Designing a minibinder against TrbC

TrbC is a pilin assembly protein from the type-F conjugative transfer system of Gammaproteobacteria. The site combines a short exposed strand with neighboring helices and loops, and the binder is an 86-residue miniprotein.

Target sequence: MTRLCLLFLLVAQLSWVQVSWAQEPYPLSDEDKKIVEMSRSILQSAVDGSSEFIEPFAPVEQPVSLKHSDEWLIFASSSLGDSSLKQLFKEASATSAIVLFRGIPEGKTLGAAIRDWHTLMTGLDPVPQVRIDPKAFVHWRVTSVPAIFRIDDDKVTASALGVYSKDWLQRQIETGNTGSLGQRGPIHSILEPDLMQVAMQ

Starting binder: MSLNVEIREVDVDEVKKIFKKFKKDLKGKKKVWRFTFYWYDDDDDDDDKRYTYFLFPDLDDELLEELLDAAFRYFVKEYLEEMLRR

Modelled complex:
């Protein structure tokens, strides 16, 4: 079963890459026709019975803003454990904060890591935004988690370690306490290697 | 240099604005996942590259994992080929 799923993924990607190839009507072999039909059936099932499916691998080349302006950032790691991560995701959902990881846990694939995070987000509405962004950890000098940052105009208004409560940090800002507020709770090491290290394995 | 991923849930109306031809297929859906694989160089923003995928959130978990792993492998291949060209 897993081999058939991987085959369908490869066929979907090849179809996208081979758009110009598919413009000329060469007869498909019976095996190729079966693969195309199986890929359509899987994609249609994933779309909840829709007659047509969104192309899941269509790249959209748009600039992603790398500046953090008017954002709440919560830095996290699997070192927090599932219970704390679940509470952290709940806080991010309630406050529209962005959750940042440096990478994925060693020994996991990207898909497995994302699935595990998605499981910890069960029942949240909205689902919090997540980024894997190792440069943000370097840029903001985050060496321990959890950490919460308020960013305005690409600058830190306030930050704290060992906490992830937006309401608490916002109250500090409102009372004039800004900049690095130091450690305000338990901290943990960052377990995830840089995503580049995973890619090069 | 950095390999990065952005993961968020977006309203289906945002997808309809981008992909007008899929409005019929999106009927009855409220949300989709948006996965953006990207790299950037602090020195040159023009070298940034992005691959964005829209997936329904009710996909089977095993299928979702396999799609993301395939997309990541493709992204890494494109990254390595670009670096060898420079």
């Amino acid at each position: 079963m897993t081999r058939l799923c991987l085959l369908f993924l490869l066929v979907a990607q090849l179809s996208w890459v081979q758009v110009s190839w598919a413009q000329e009507p060469y007869p498909l072999s019976d095996e190729d026709k079966k693969i195309v039909e199986m890929s359509r059936s899987i994609l249609q099932s994933a779309v909840d019975g829709s007659s047509e499916f969104i192309e899941p691998f269509a790249p959209v080349e748009q600039p992603v803003s790398l500046k953090h302006s008017d954002e709440w950032l919560i830095f996290a790691s699997s070192s927090l454990g599932d219970s704390s991560l679940k509470q952290l995701f709940k806080e991010a959902s309630a406050t529209s904060a962005i959750v940042l990881f440096r990478g994925i846990p060693e020994g996991k694939t990207l898909g497995a890591a994302i699935r595990d995070w998605h499981t910890l987000m069960t029942g949240l509405d909205p689902v919090p935004q997540v980024r894997i962004d190792p440069k943000a950890f370097v840029h903001w000098r985050v060496t321990s988690v959890p950490a919460i940052f308020r960013i305005d105009d690409d600058k830190v208004t306030a930050s704290a370690l060992g906490v992830y409560s937006k309401d608490w940090l916002q109250r500090q800002i409102e009372t004039g306490n800004t900049g690095s507020l130091g450690q305000r709770g338990p901290i943990h090491s960052i377990l995830e290697p840089d995503l580049m290290q995973v890619a090069m394995q | 240099m950095s390999l990065n991923v952005e993961i968020r849930e977006v309203d289906v109306d945002e997808v309809k604005k981008i992909f007008k031809k899929f409005k019929k297929d999106l009927k009855g859906k409220k949300k989709v996942w948006r996965f953006t694989f990207y790299w950037y160089d602090d020195d040159d923003d023009d070298d940034d590259k992005r691959y964005t995928y829209f997936l329904f959130p009710d996909l089977d978990d095993e299928l979702l994992e396999e799609l993301l792993d395939a997309a990541f492998r493709y992204f890494v291949k494109e990254y390595l080929e670009e670096m060898l060209r420079r």

Every structure and binding outcome here is predicted, and nothing has been measured.

At the start, the binder's first strand pairs with the target's backbone at Val130 and Ile132. Its second helix lies along the target's Thr109 to Arg115 and reaches Leu195 to Met200. Each trial alters the working design, initially this starting binder, and is compared with it. Below, residues belong to the binder unless identified as the target's.

The first trial, E9V+D25L, computes as flat for binding. On the first strand, Val9 rests on the target's Val127 just as Glu9 did, so that contact needs no charge. In a loop, Leu25 cannot make Asp25's hydrogen bond to the target's Ser50 and finds no steady partner. The starting binder stays.

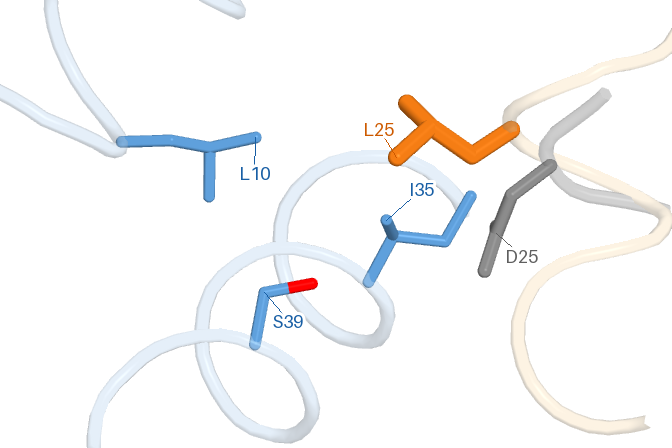
D25L near the target's Leu10, Ile35 and Ser39, with the old binder overlaid on the new pose, the old side chain gray, the new one orange and target residues blue. Throughout, dashed lines are the polar contacts of just the one model drawn; the description keeps to bonds found in a majority of the models.

On a quick pass, Y38I+R50P+E65A seems to hurt predicted binding badly. The complex can no longer be placed with confidence. Previously, Tyr38 on the second strand grazed the target's Arg131 and Asp133, Arg50 on the third lay along its Gln62 to Val64, and Glu65 on the second helix formed a salt bridge with its Arg115. This trial alone cannot apportion the blame.

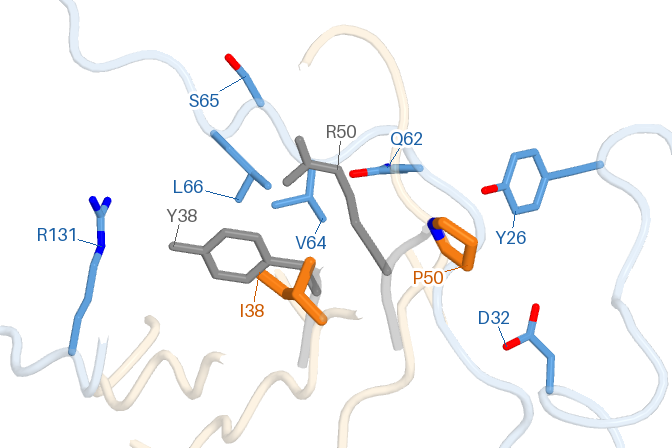
R50P and Y38I with the target's Gln62, Val64, Leu66 and Arg131.

E62D+A70R is expected to leave binding as is. On the second helix, Asp62 forms a salt bridge with the target's Arg115 that Glu62 lacked, while Arg70 loses alanine's faint touch on the target's Gln13. Some third-strand packing disappears as the pose shifts, possibly offsetting the new charge pair.

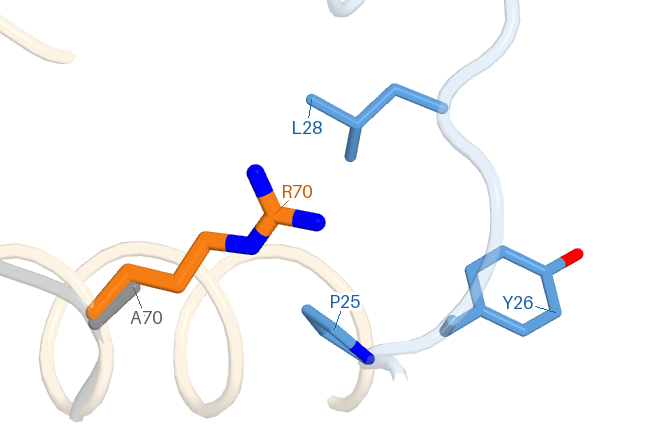
A70R near the target's Pro25, Tyr26 and Leu28, with the old binder overlaid on the new pose.

Basically, L3V+V15I+F54Y moves predicted binding nowhere. Val3 is smaller than leucine but still hydrophobic, and it keeps the first strand against the target's Leu195 and Met196. Position 15, on the first helix, has no steady partner either way. Tyr54 gives up only phenylalanine's slight contact with the target's Ile54 and Val60.

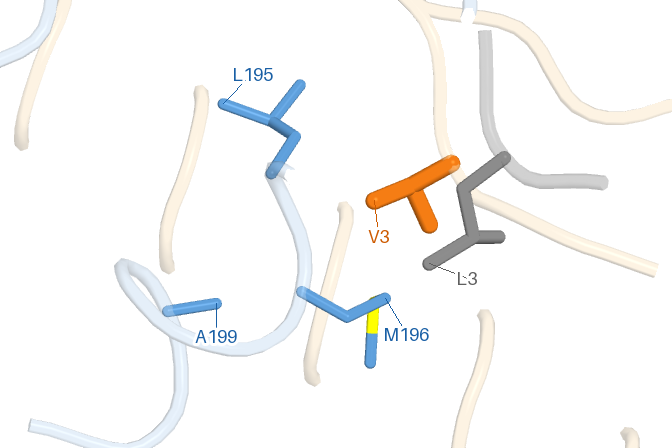
L3V with the target's Leu195, Met196 and Ala199.

Computed against the working design, R8E+F56P+E65A is flat for binding. Glu8 keeps arginine's packing on the target's Gln129 and adds a hydrogen bond, while loop position 56 remains without a partner. Ala65 retains the target's Gly111 but loses its Ala112 and the Arg115 salt bridge. That bridge looks dispensable, and E65A alone is unlikely to explain the earlier collapse.

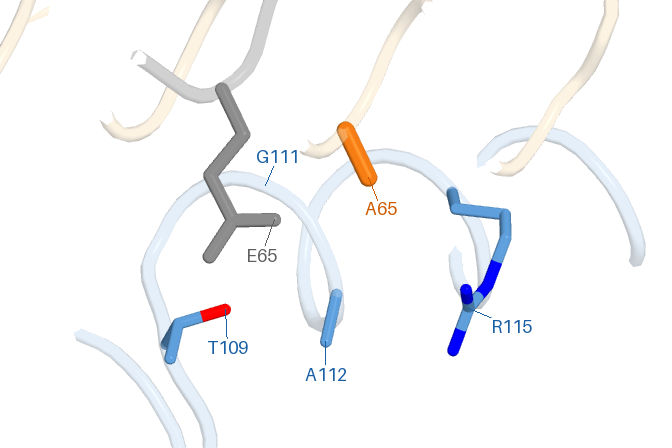
E65A with the target's Thr109, Gly111, Ala112 and Arg115.

F22Q+R73K seems to help binding in the prediction. Phe22, on the first helix, only brushed the target's Glu55, and Gln22 has no steady contact. Neither does arginine or lysine at 73, on the second helix. The pose shifts, bringing Tyr53 onto the target's Leu43 and loosening Arg50, but the contacts do not explain the gain. Both changes enter the working design.

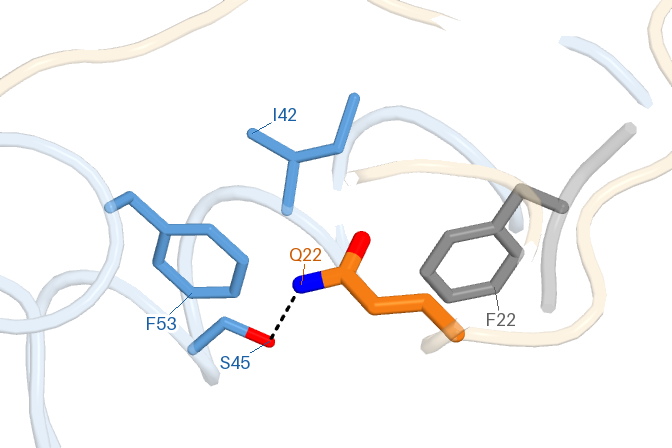
F22Q near the target's Ile42, Ser45 and Phe53, with the old binder overlaid on the new pose.

N4M+D48Y is expected to make no real difference to binding. Met4 turns asparagine's glancing first-strand contacts into packing on the target's Asp133. Tyr48 hydrogen-bonds to the backbone of the target's Gln62, which Asp48 only skimmed from its loop. These extra contacts bring no clear return, and neither change is kept.

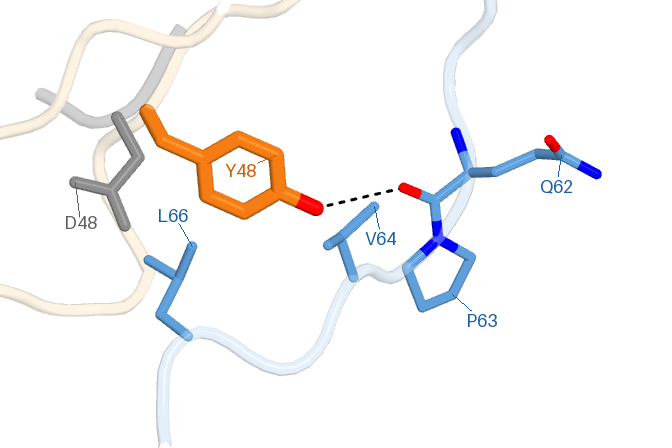
D48Y with the target's Gln62, Pro63, Val64 and Leu66, with the old binder overlaid on the new pose.

E9V+D25L+R50P likewise pushes modelled binding nowhere. Val9 again holds the target's Val127, and Leu25 now finds the target's Leu10. Pro50 packs on the target's Val64, replacing an arginine that by now hardly reaches the target. Proline often disrupts strands, but its acceptance here leaves Y38I as the main suspect in the collapse, though the combination could be responsible.

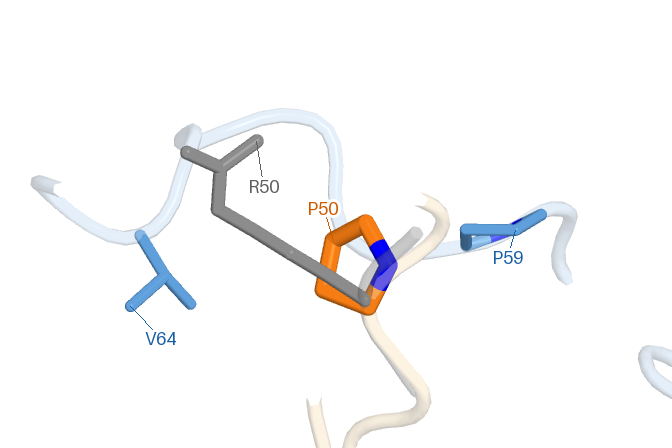
R50P with the target's Pro59 and Val64, with the old binder overlaid on the new pose.

R50K+F54L+L84I computes as negative for binding. Lys50 loses arginine's already faint contacts, and Ile84, at the second helix's end, is as unengaged as leucine was. On the third strand, Phe54 had come to pack on the target's Phe57, whereas Leu54 merely grazes the target's Leu43. Losing that aromatic pairing may matter, but no change is isolated. The set is dropped.

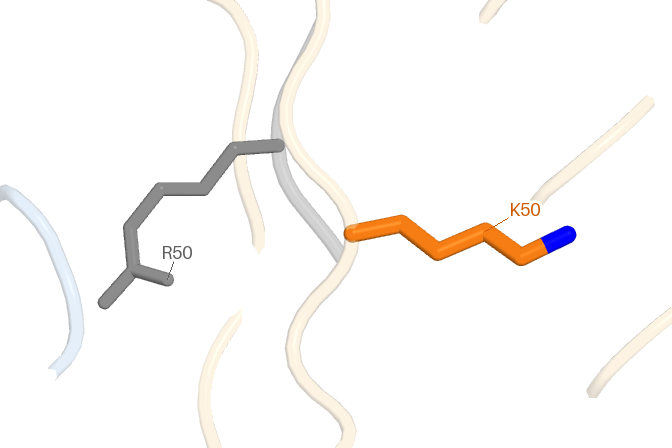
R50K with the old binder overlaid on the new pose and no target residue close enough to draw.

At a glance, F35I+E66N seems neutral for predicted binding. Phe35 on the second strand packed on the target's Ile114, which the shorter isoleucine scarcely reaches. Ile7 and Leu68 also cover that residue, which may cushion the loss. Position 66, on the second helix, has no steady contact before or after.

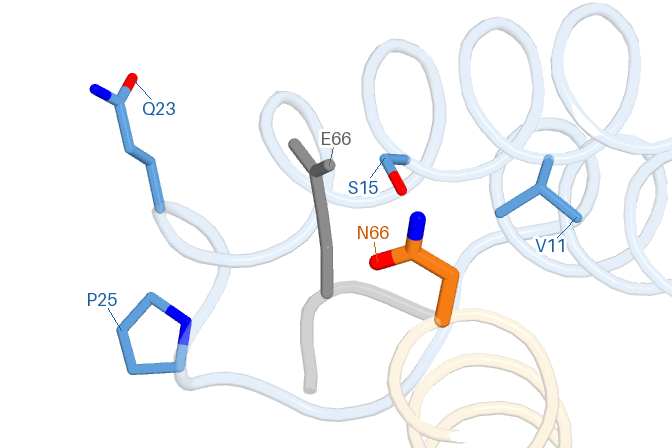
E66N near the target's Val11, Ser15, Gln23 and Pro25.

E9A+E65T+E81R is expected to weaken binding. Ala9 still meets the target's Val127, and helix position 81 has no partner either way. Thr65 keeps the target's Gly111 but loses its Ala112 and Arg115, as alanine did without penalty. Threonine's branched side chain suits helices poorly, which might explain why Phe72 slips off the target's Ala199. The working design stands.

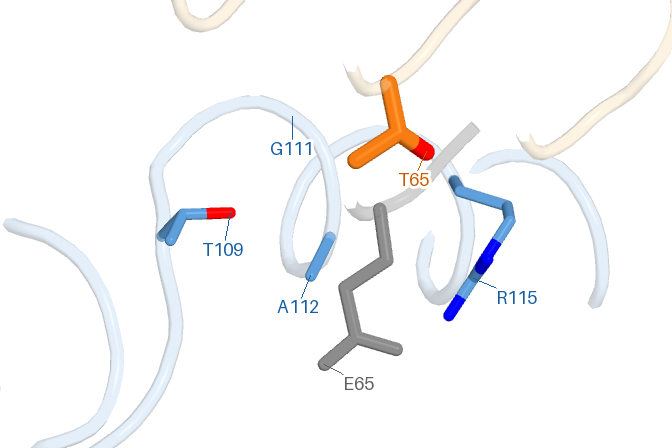
E65T with the target's Thr109, Gly111, Ala112 and Arg115.

Basically, D42H+R50Y leaves predicted binding where it is. His42 gives up the loop aspartate's salt bridge with the target's Lys135, while Tyr50 lays its ring on the target's Pro63 and Val64, which arginine had left. The two effects may cancel, or both may be minor.

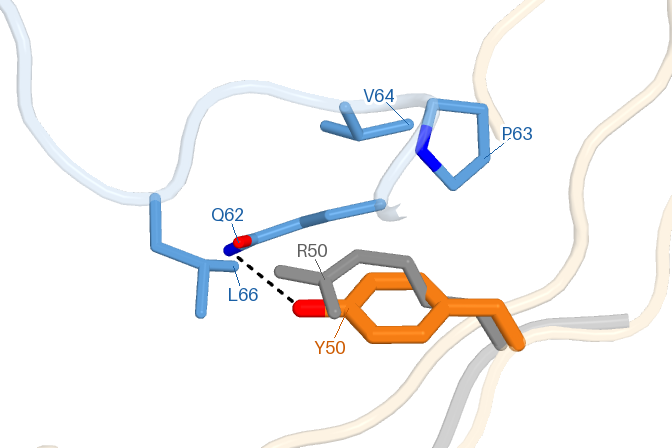
R50Y with the target's Gln62, Pro63, Val64 and Leu66, with the old binder overlaid on the new pose.

The computed result of I7Y+Y74W+L84F is flat for binding. Tyr7 preserves isoleucine's packing on the target's Ile114 and Val130, along with the backbone bond to Val130, and extends to the target's Trp117 and His118. There is evidently room for a ring here. Helix positions 74 and 84 still lack steady contacts, and nothing is carried forward.

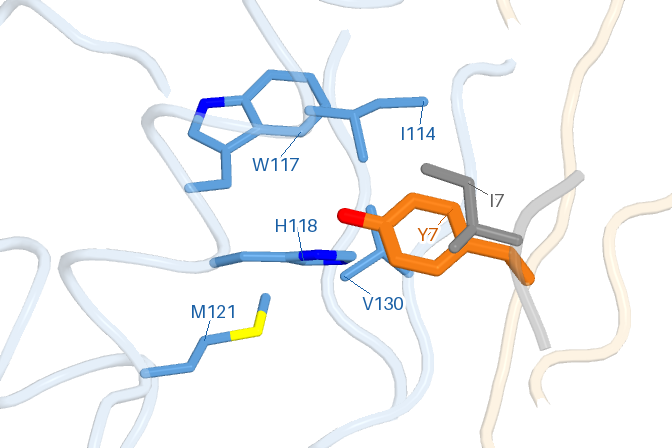
I7Y with the target's Ile114, Trp117, His118, Met121 and Val130.

Y40R+E65Y+L80M seems to hurt modelled binding. On the second strand, Arg40 keeps tyrosine's contact with the target's Lys135, trades its Val64 for Leu66 and forms a salt bridge with its Asp133. Tyr65 replaces glutamate's salt bridge with packing on the target's Gly111, Ile114 and Arg115 and a hydrogen bond to its His118. Met80 holds the target's Met200, as leucine did.

Meanwhile, Ser2 leaves the target's Lys135 and Asp61 leaves its Arg115. Bulk at 65 or a positive charge beside that lysine could be unsettling the fit. The changes are discarded.

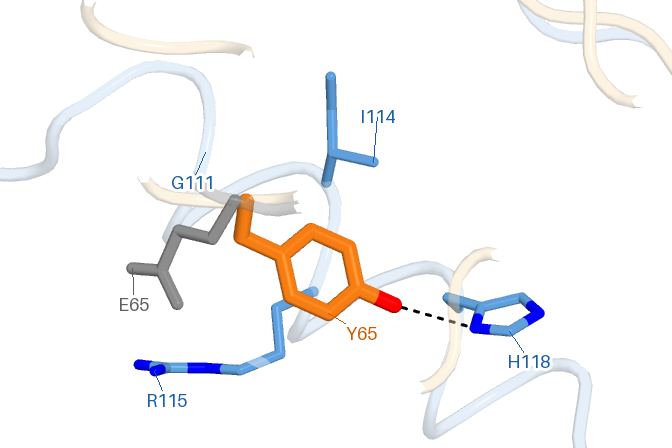
E65Y with the target's Gly111, Ile114, Arg115 and His118, with the old binder overlaid on the new pose.

I7E+V15I is expected to weaken binding sharply. Glu7 abandons isoleucine's packing on the target's Ile114 and Val130, ending up on its Val127 and near the like charge of its Asp125. The backbone bonds from positions 7 and 5 to the target's strand both disappear. Ile15 has no steady contact and was tolerated earlier, so the likely cause is a charge placed in a hydrophobic site.

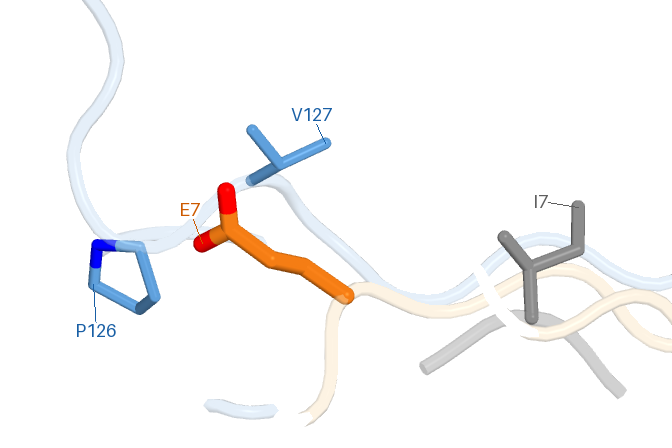
I7E with the target's Pro126 and Val127, with the old binder overlaid on the new pose.

L3I+F56M pushes predicted binding neither up nor down. Ile3 keeps leucine's contact with the target's Met196 and adds its Leu195. Flexible Met56 reaches the target's Phe53 and Ile54, where phenylalanine had no steady hold. Both are reasonable hydrophobic matches, but neither is kept.

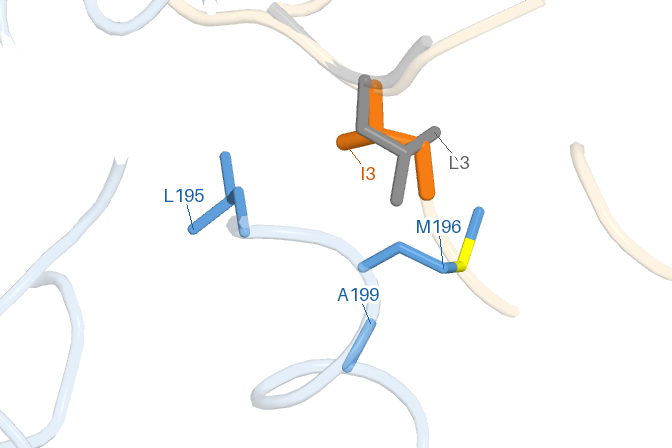
L3I with the target's Leu195, Met196 and Ala199, with the old binder overlaid on the new pose.

D45H+E62Y+L80I computes as negative for binding. Loop position 45 has no steady contact either way, and Tyr62 only brushes the target's Arg115, which Asp61 releases. Ile80 loses leucine's packing on the target's Met200 and just grazes its Leu28. A looser hold at both ends of the second helix is a plausible cause, and the working design stays.

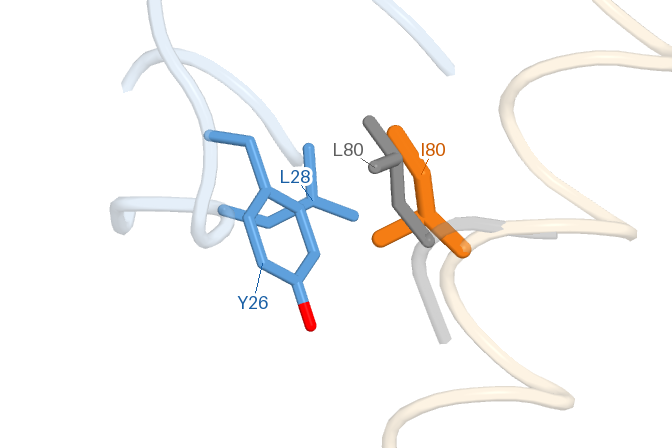
L80I near the target's Tyr26 and Leu28, with the old binder overlaid on the new pose.

On a quick pass, E65A+A70Q+L84A seems to help predicted binding. Ala65 stays on the target's Gly111 and drops its Ala112 and Arg115, but Glu62 takes over the Arg115 salt bridge. Gln70 swaps alanine's light touch on the target's Leu43 for equally light ones on its Leu7 and Met38. Position 84 remains free, while Val5 regains the target's Leu110. Alanine favors helices and may help this one settle, but E65A was in a neutral set earlier, so the credit belongs to the group. All three are kept.

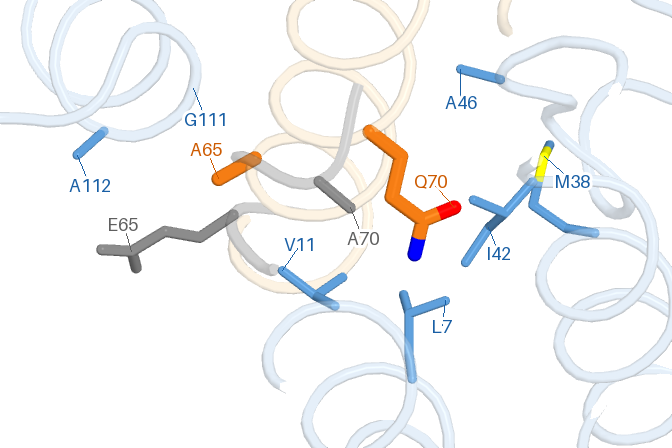
E65A and A70Q with the target's Leu7, Met38, Gly111 and Ala112.

That makes F22Q+E65A+A70Q+R73K+L84A the best design overall, with a confidently modelled interface and better predicted binding than the start.

Final binder: MSLNVEIREVDVDEVKKIFKKQKKDLKGKKKVWRFTFYWYDDDDDDDDKRYTYFLFPDLDDELLAELLDQAFKYFVKEYLEEMARR

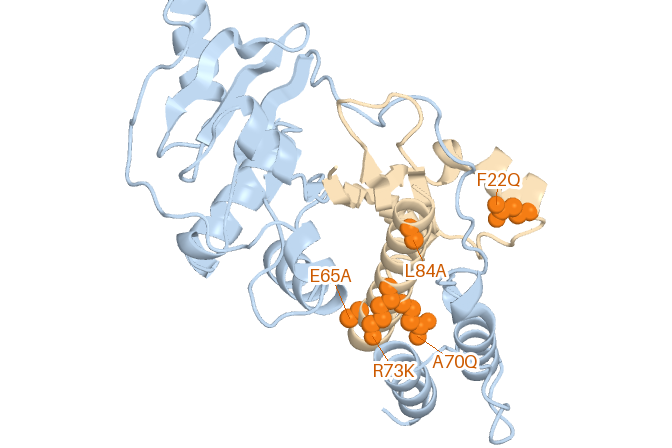
The final complex, with the target pale blue, the binder pale orange and side chains that differ from the start as orange spheres.

The predictions favor a binder that pairs positions 5 and 7 with the target's Ile132 and Val130. Position 7 wants a hydrophobic or aromatic side chain against the target's Ile114, and position 3 accepts leucine, valine or isoleucine against its Met196. Hydrophobic Phe37, Leu68, Phe72, Val76, Tyr79 and Leu80 cover the target's Leu110, Ile114 and Leu195 to Met200, though most were never varied. Alanine suits position 65 beside the target's Gly111, with acidic Glu62 meeting its Arg115.

Above all, the predictions argue against an acid at position 7. More tentatively, they favor keeping Tyr38, Tyr40, an aromatic at 54 and Leu80, and avoiding threonine or tyrosine at 65. Extra contacts at the edges of the site do little by themselves for predicted binding.